# Substitutions in a minibinder against the toxin RelE

Target, the addiction module toxin RelE from Bacteroidota: MRVHLIKRQTIELFVAKNARGRSSFQNWLTVVKFADWNKPEDIRKTFGAADLLGNGSERVVFDLGGNNYRLICKYVFGERQVHLFVCWIGTHAEYDKLCADNQQYNINSY

Starting design, an 82-residue minibinder: MNEKEKKLHRVSLYFARRLVKELKHFDATYEVGPGERPLQLVITVFSSDEGDLEDIRTIAKDVFQPGGKNLFAEVILKKIPQ

The two are predicted to dock like this:
Amino acid sequence: MRVHLIKRQTIELFVAKNARGRSSFQNWLTVVKFADWNKPEDIRKTFGAADLLGNGSERVVFDLGGNNYRLICKYVFGERQVHLFVCWIGTHAEYDKLCADNQQYNINSY
Amino acid sequence: MNEKEKKLHRVSLYFARRLVKELKHFDATYEVGPGERPLQLVITVFSSDEGDLEDIRTIAKDVFQPGGKNLFAEVILKKIPQ
């Protein structure tokens, strides 16, 4: 199934403020545009470093910018498309702080 | 109502609850009410953001009415002023 990326503009705004990540996020956007996912495990086939969070969260964490950035998304598999929500974007250090508070499962900044 | 219709209604309730849960990602409010047909569920979604309404329409069509077989649930989208 093709990916329906919701609120893509949140990524573009983040990149505008964090220019060092531009090429990595642009590559991520291109790879996602042409992805064919039918189940959560296919996300990890596309992005080998992606972390499926579990606990029924339906969330995945992407490692971007040579480990500098983390992108938390939530996925919903429909009949024709995977609906992918951008939930949070930040630095690796900010992500570690989220995890210390168990917020990675529930945070929704957008 | 026969067993097939009861099952379809339960599936419709599941998908409707799933859609409403995902509305947290949008600048939107909603109301749930009965429709014109027995056991019909109508979800009315309100937003001032046309882009959000179009995304909600796409999700609802793909998740809520798969293959057009869910006749007991309907999603109505209404644009409101800012």

The site on RelE comprised strand residues H4, I6, K74, V76, F77, H83, F85 and C87, and loop residues K7, E58, G78 to Q81, N108 and Y110. The binder faced it with two helices and their adjoining loops. All structures and binding effects described here were computed, not measured in a laboratory. Each design was compared with its parent, the best design up to that point.

## T58G and D62S

Given T58G and D62S, the model expected greatly diminished binding. In the parent's helix 2, T58 rested on target H4, while D62 hydrogen-bonded to target H83 and the backbone of target E79, R80 and Q81. Glycine tends to destabilize helices, and serine lacks aspartate's charge and reach. Either could have been responsible, but the design could not be placed reliably on the target.

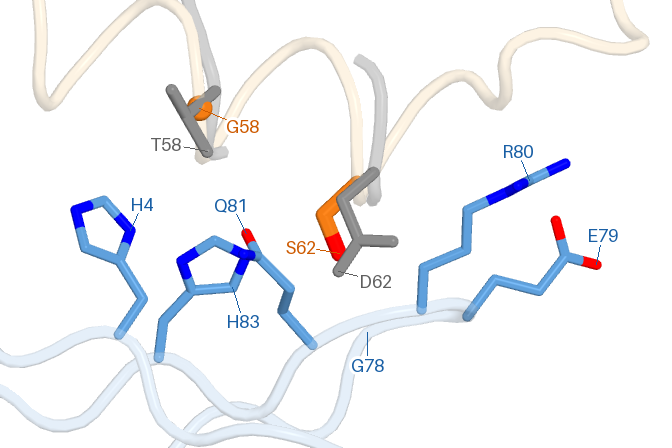
T58G and D62S beside target H4, G78 to Q81 and H83, with old side chains gray, new ones orange and target residues blue. Here and below, any dashes link polar atoms that lie close in one sampled model; the discussion ignores those that don't recur across predictions.

## E22M

Introduced into the binder, E22M gave a much improved predicted affinity. In helix 1, E22 had formed a salt bridge with target K74, but it also lay against nonpolar target V76 and near the like-charged target E58. M22 packed against target V76 and F85, while binder I59 shifted from target I6 to H4. Relief of repulsion and better hydrophobic packing probably outweighed the lost salt bridge. This design became the parent.

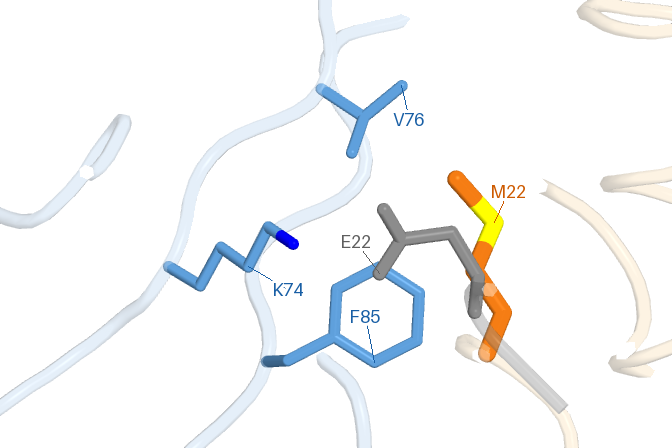
E22M with target K74, V76 and F85.

## M22K and D52E

Where M22K and D52E were made, predicted affinity fell sharply, and no dependable complex was obtained. Lysine put a charge where M22 had covered target V76 and F85. Glutamate lengthened the helix 2 side chain that had paired with target K7. A charge on the hydrophobic patch was a plausible cause, although the two effects were not separated.

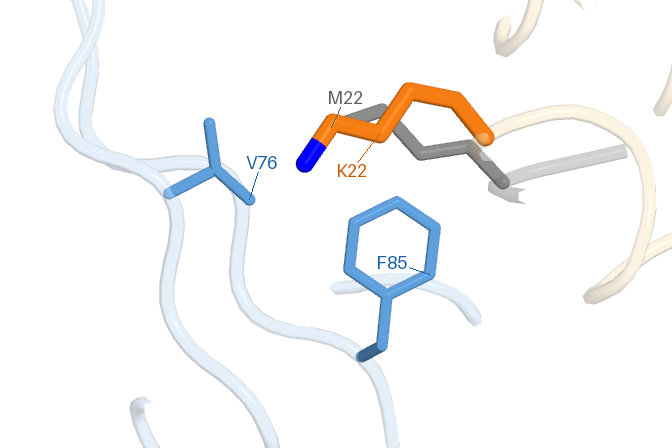
M22K with target V76 and F85.

## D52E and I59H

With D52E and I59H, the model expected far weaker binding and left the binder's position uncertain. In the parent, D52 paired with target K7, and I59 in helix 2 lay against target H4, H83 and F85. Polar histidine may have suited that surface poorly, but D52E was never tested alone and could also have contributed.

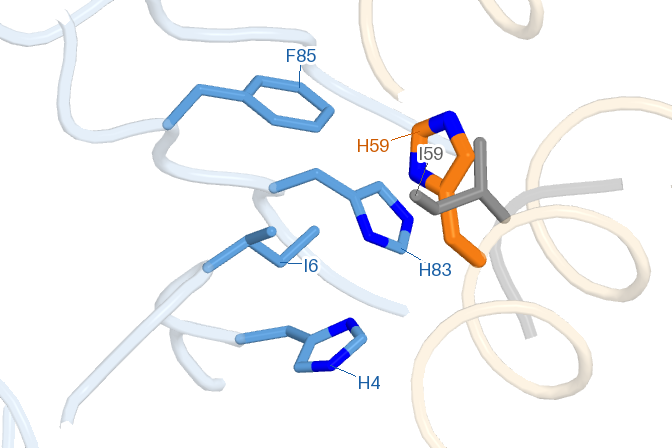
I59H with target H4, I6, H83 and F85.

## D52W

On its own, D52W gave a severely compromised predicted affinity. Tryptophan still lay against target K7 but could not form aspartate's salt bridge, and binder I59 lost contact with target H4. This suggested that bulk was a poor replacement for charge pairing here.

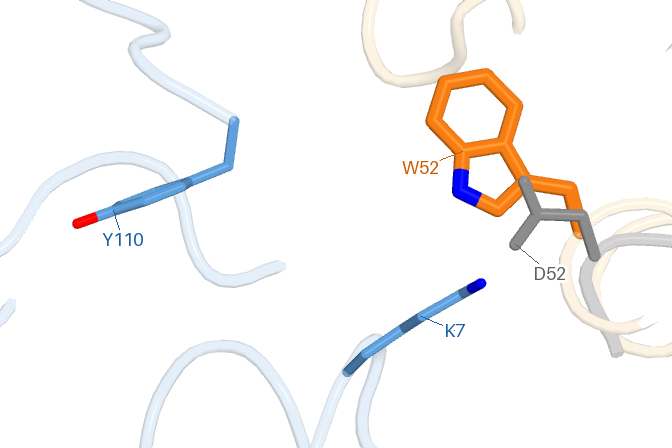
D52W with target K7 and Y110.

## V11R and V63L

Where V11R and V63L were made, predicted affinity climbed. V11 in helix 1 had made no consistent target contact, whereas the longer, positive R11 formed a salt bridge with target E79. In helix 2, V63 had packed against target V76, but L63 only grazed target G78.

Binder H25 gained packing with target N108, and binder I59 moved from target H4 back to I6. Hydrogen bonds from the backbones of binder D62 and G67 to target E79 were lost. The new salt bridge offered a possible explanation, but neither substitution was isolated. Both were carried forward.

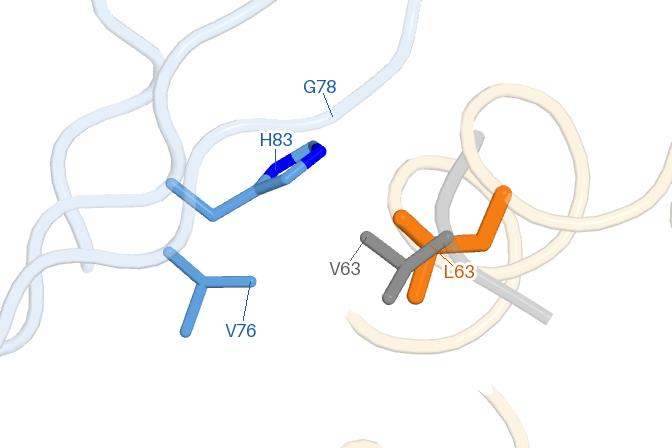
V63L with target V76, G78 and H83.

## D62H

Given D62H, the model expected greatly diminished binding and found no reliable bound arrangement. The parent's D62 had hydrogen-bonded to target H83 and the target backbone from E79 to Q81. A compact carboxylate can accept hydrogen bonds from several directions, which the histidine ring probably could not reproduce.

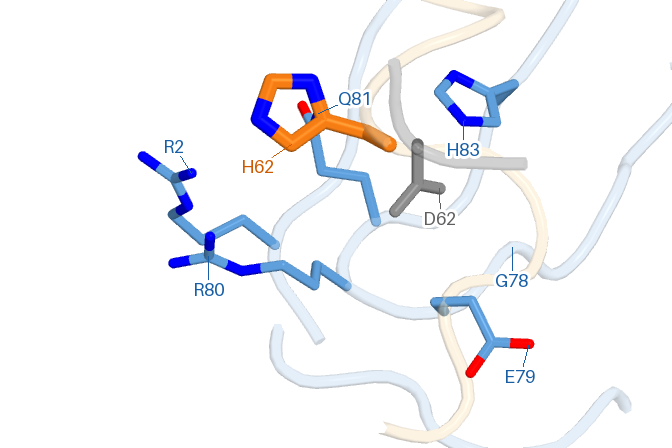
D62H laid onto the parent's pose, with target R2, G78 to Q81 and H83.

## D62E

Introduced into the parent, D62E gave a much lower predicted affinity. E62 retained hydrogen bonds to the backbone of target E79 and R80 and added a salt bridge with R80. However, it lost aspartate's hydrogen bonds to target Q81 and H83, and binder H25 no longer packed against target N108. Because charge was conserved, the result implied that the target loop also selected for side-chain length.

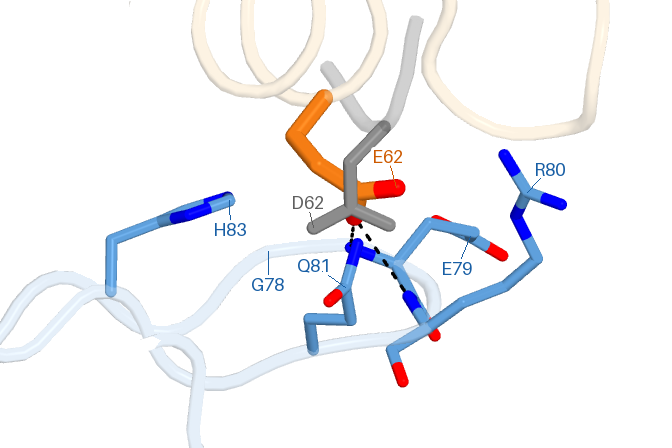
D62E with target G78 to Q81 and H83.

## R11Y and D62I

Where R11Y and D62I were combined, modelled affinity dropped steeply, and the complex was too uncertain for new contacts to be assigned. Tyrosine removed the charge that had paired with target E79. Isoleucine's side chain could not hydrogen-bond to the target loop or H83. The other position 62 variants suggested that D62I might suffice, although the share due to R11Y was unknown.

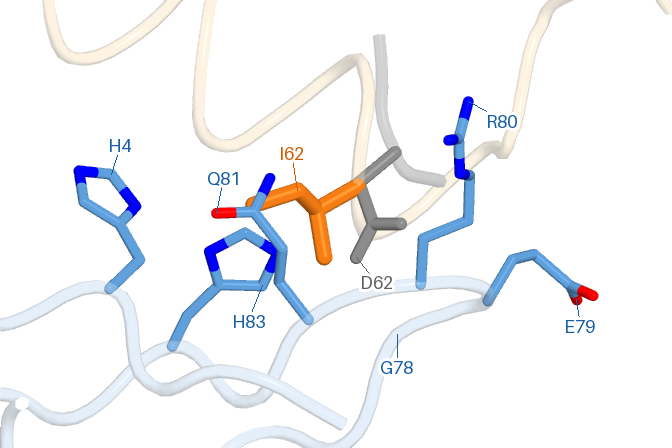
D62I laid onto the parent's pose, with target H4, G78 to Q81 and H83.

## F26W

Given F26W, the model expected diminished binding. In this binder loop position, both rings packed against target I6 and F85. Elsewhere, binder Y14 gained a hydrogen bond to target E58, binder R18 bonded to the backbone of target Y75, and binder I59 touched target H4. These contacts did not explain the decline, though the larger ring may have fitted less well.

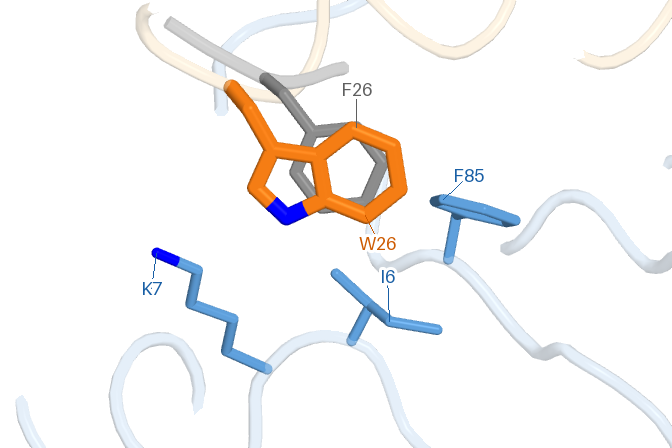
F26W with target I6, K7 and F85.

## I59Y

Placed in helix 2, I59Y compromised the predicted affinity. Tyrosine kept isoleucine's contacts with target H83 and F85 but exchanged target I6 for V76, which binder M22 no longer touched. Packing against target N108 passed from binder H25 to K24. The bulky ring may have crowded the methionine off part of its hydrophobic patch.

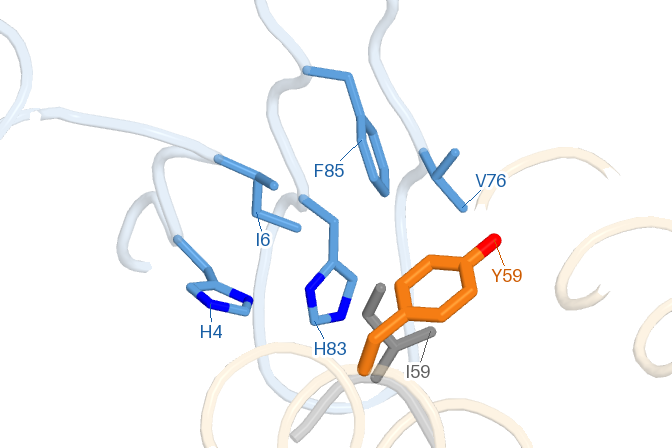
I59Y with target H4, I6, V76, H83 and F85.

## F15N

Where F15N was made, predicted affinity climbed markedly. F15 in helix 1 had only brushed target F77 and E79, whereas N15 hydrogen-bonded to E79. A small polar amide probably suited this charged edge better than a poorly engaged aromatic ring.

Binder R18 also traded its salt bridge with target E58 for a hydrogen bond to the backbone of target F77, and binder Q65 met target R80. The gain came despite binder K21 approaching the like-charged target K74, and despite binder H25 and I59 losing their packing with target N108 and I6, respectively. This design became the parent.

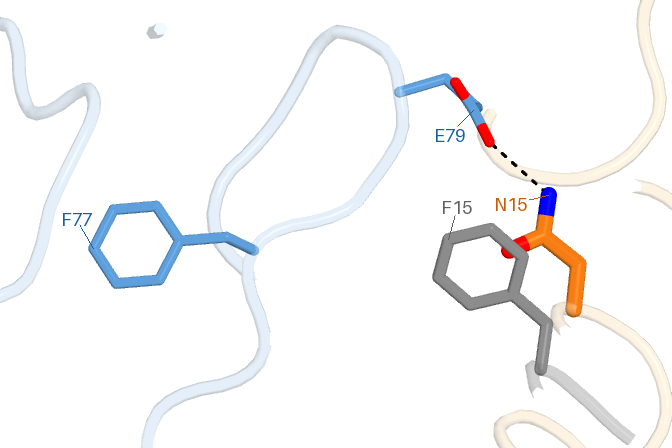
F15N with target F77 and E79.

## I59D

With I59D, the model expected much weaker binding. I59 had packed against target H83, and aspartate kept that contact while hydrogen-bonding to target H4 and H83. Binder M22 also reached target H83, and binder H25 bonded to target N108. The cost of withdrawing a charge from water beside a hydrophobic surface probably exceeded these gains.

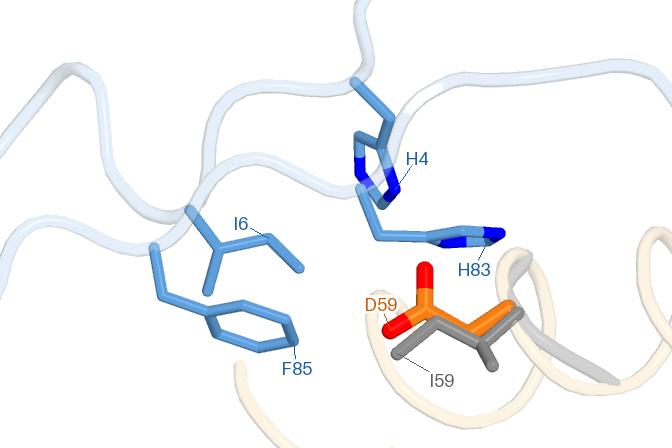
I59D with target H4, I6, H83 and F85.

## R18F and M22V

Introduced together, R18F and M22V gave a severely compromised predicted affinity. F18 lay against target K74, Y75, V76 and F85 but lacked arginine's hydrogen bond to target F77. The shorter V22 kept target F85 and lost V76. Binder Y14, K24 and H25 gained contacts, but binder R11 and N15 both lost their bonds to target E79. Helix 1 may have shifted, though neither substitution could be singled out.

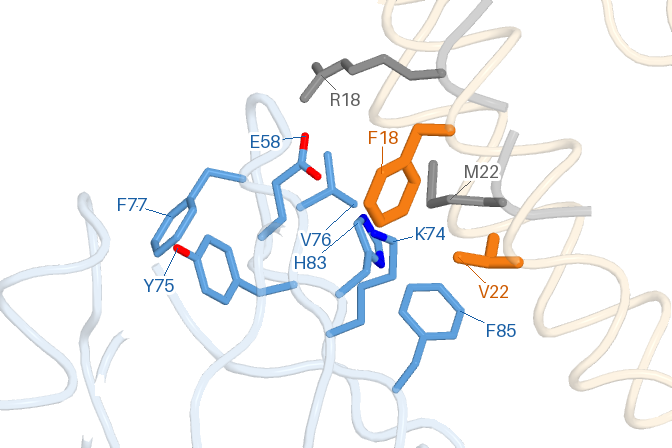
R18F and M22V with target E58, K74 to F77, H83 and F85.

## D49H

Where D49H was made, predicted affinity was roughly preserved. D49, in a binder loop, had only skimmed target K7, and histidine made no persistent contact, consistent with a peripheral position. The parent was retained.

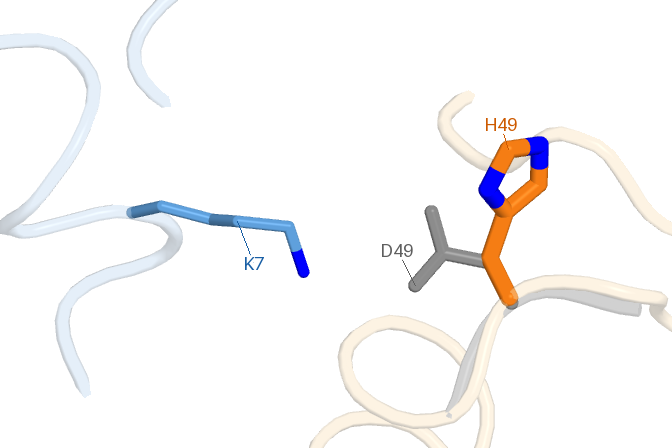
D49H with target K7.

## I59N

Given I59N, the model expected greatly diminished binding and could not settle on a bound position. Asparagine is similar in size to the isoleucine that had packed against target H83, but is polar. Together with I59D, this suggested that losing hydrophobic character was costly even without adding a charge.

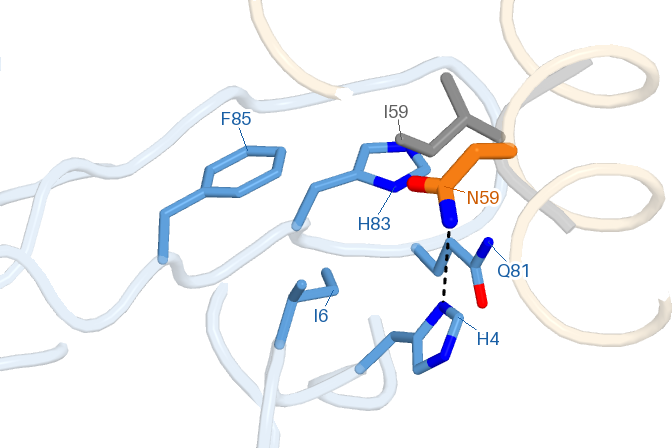
I59N with target H4, I6, Q81, H83 and F85.

## M22F and H25D

Introduced into helix 1, M22F and H25D gave a reduced predicted affinity. F22 extended methionine's contacts with target V76 and F85 to target I6, K74 and H83. D25 kept histidine's packing against target F85, adding salt bridges with target R59 and K74 and hydrogen bonds with target N108. Binder K21 no longer lay near target K74, while binder D55 lost a salt bridge with target K7. The mostly richer contacts did not account for the decline, and neither substitution was kept.

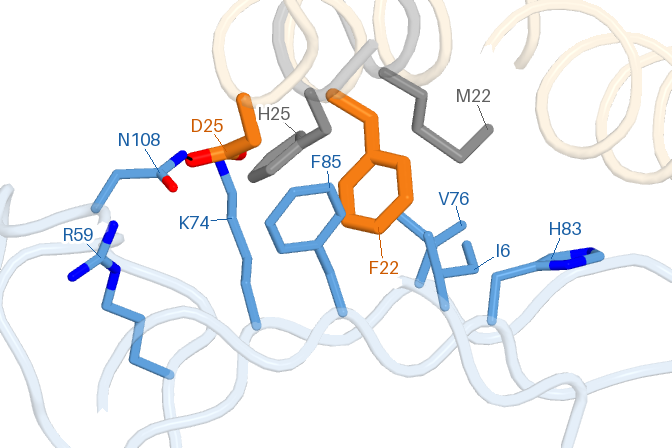
M22F and H25D with target I6, R59, K74, V76, H83, F85 and N108.

## The design with V11R, F15N, E22M and V63L

The best design carried these four substitutions. Its interface was modelled with confidence, and its predicted binding was far better than that of the starting design.

Final sequence: MNEKEKKLHRRSLYNARRLVKMLKHFDATYEVGPGERPLQLVITVFSSDEGDLEDIRTIAKDLFQPGGKNLFAEVILKKIPQ

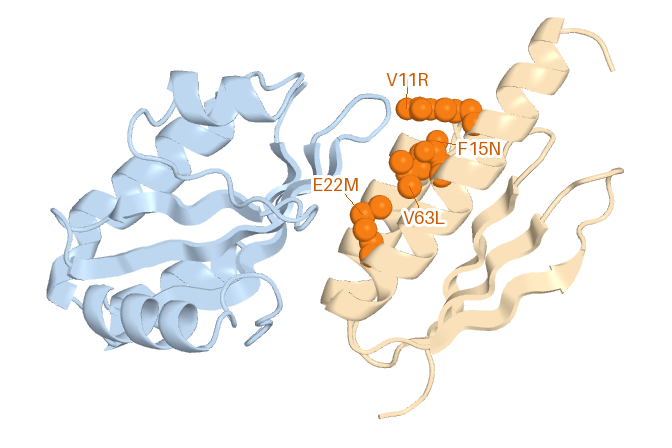
The final complex, with the target pale blue, the binder pale orange and side chains that differ from the start as orange spheres.

## What the predictions favored

Over the target's strands, the predictions favored fitted hydrophobic side chains on the binder: methionine at 22 against target V76 and F85, phenylalanine at 26 against target I6 and F85, and isoleucine at 59 against target H83. Glutamate at 22, polar residues at 59 and bulkier aromatics at 26 or 59 were disfavored.

At the target loop from G78 to Q81, they favored aspartate at binder position 62, where even glutamate fell far short. They also favored asparagine over phenylalanine at 15, facing target E79. The best design paired binder R11 with the same glutamate and binder R18 with the backbone of target F77, although neither position was varied alone.

Near target K7, the predictions favored keeping the small, acidic binder D52, while peripheral position 49 tolerated histidine. Added contacts alone were a poor guide, since several designs gained them while losing predicted affinity. Side chains matched to each part of the site in size and polarity fared best.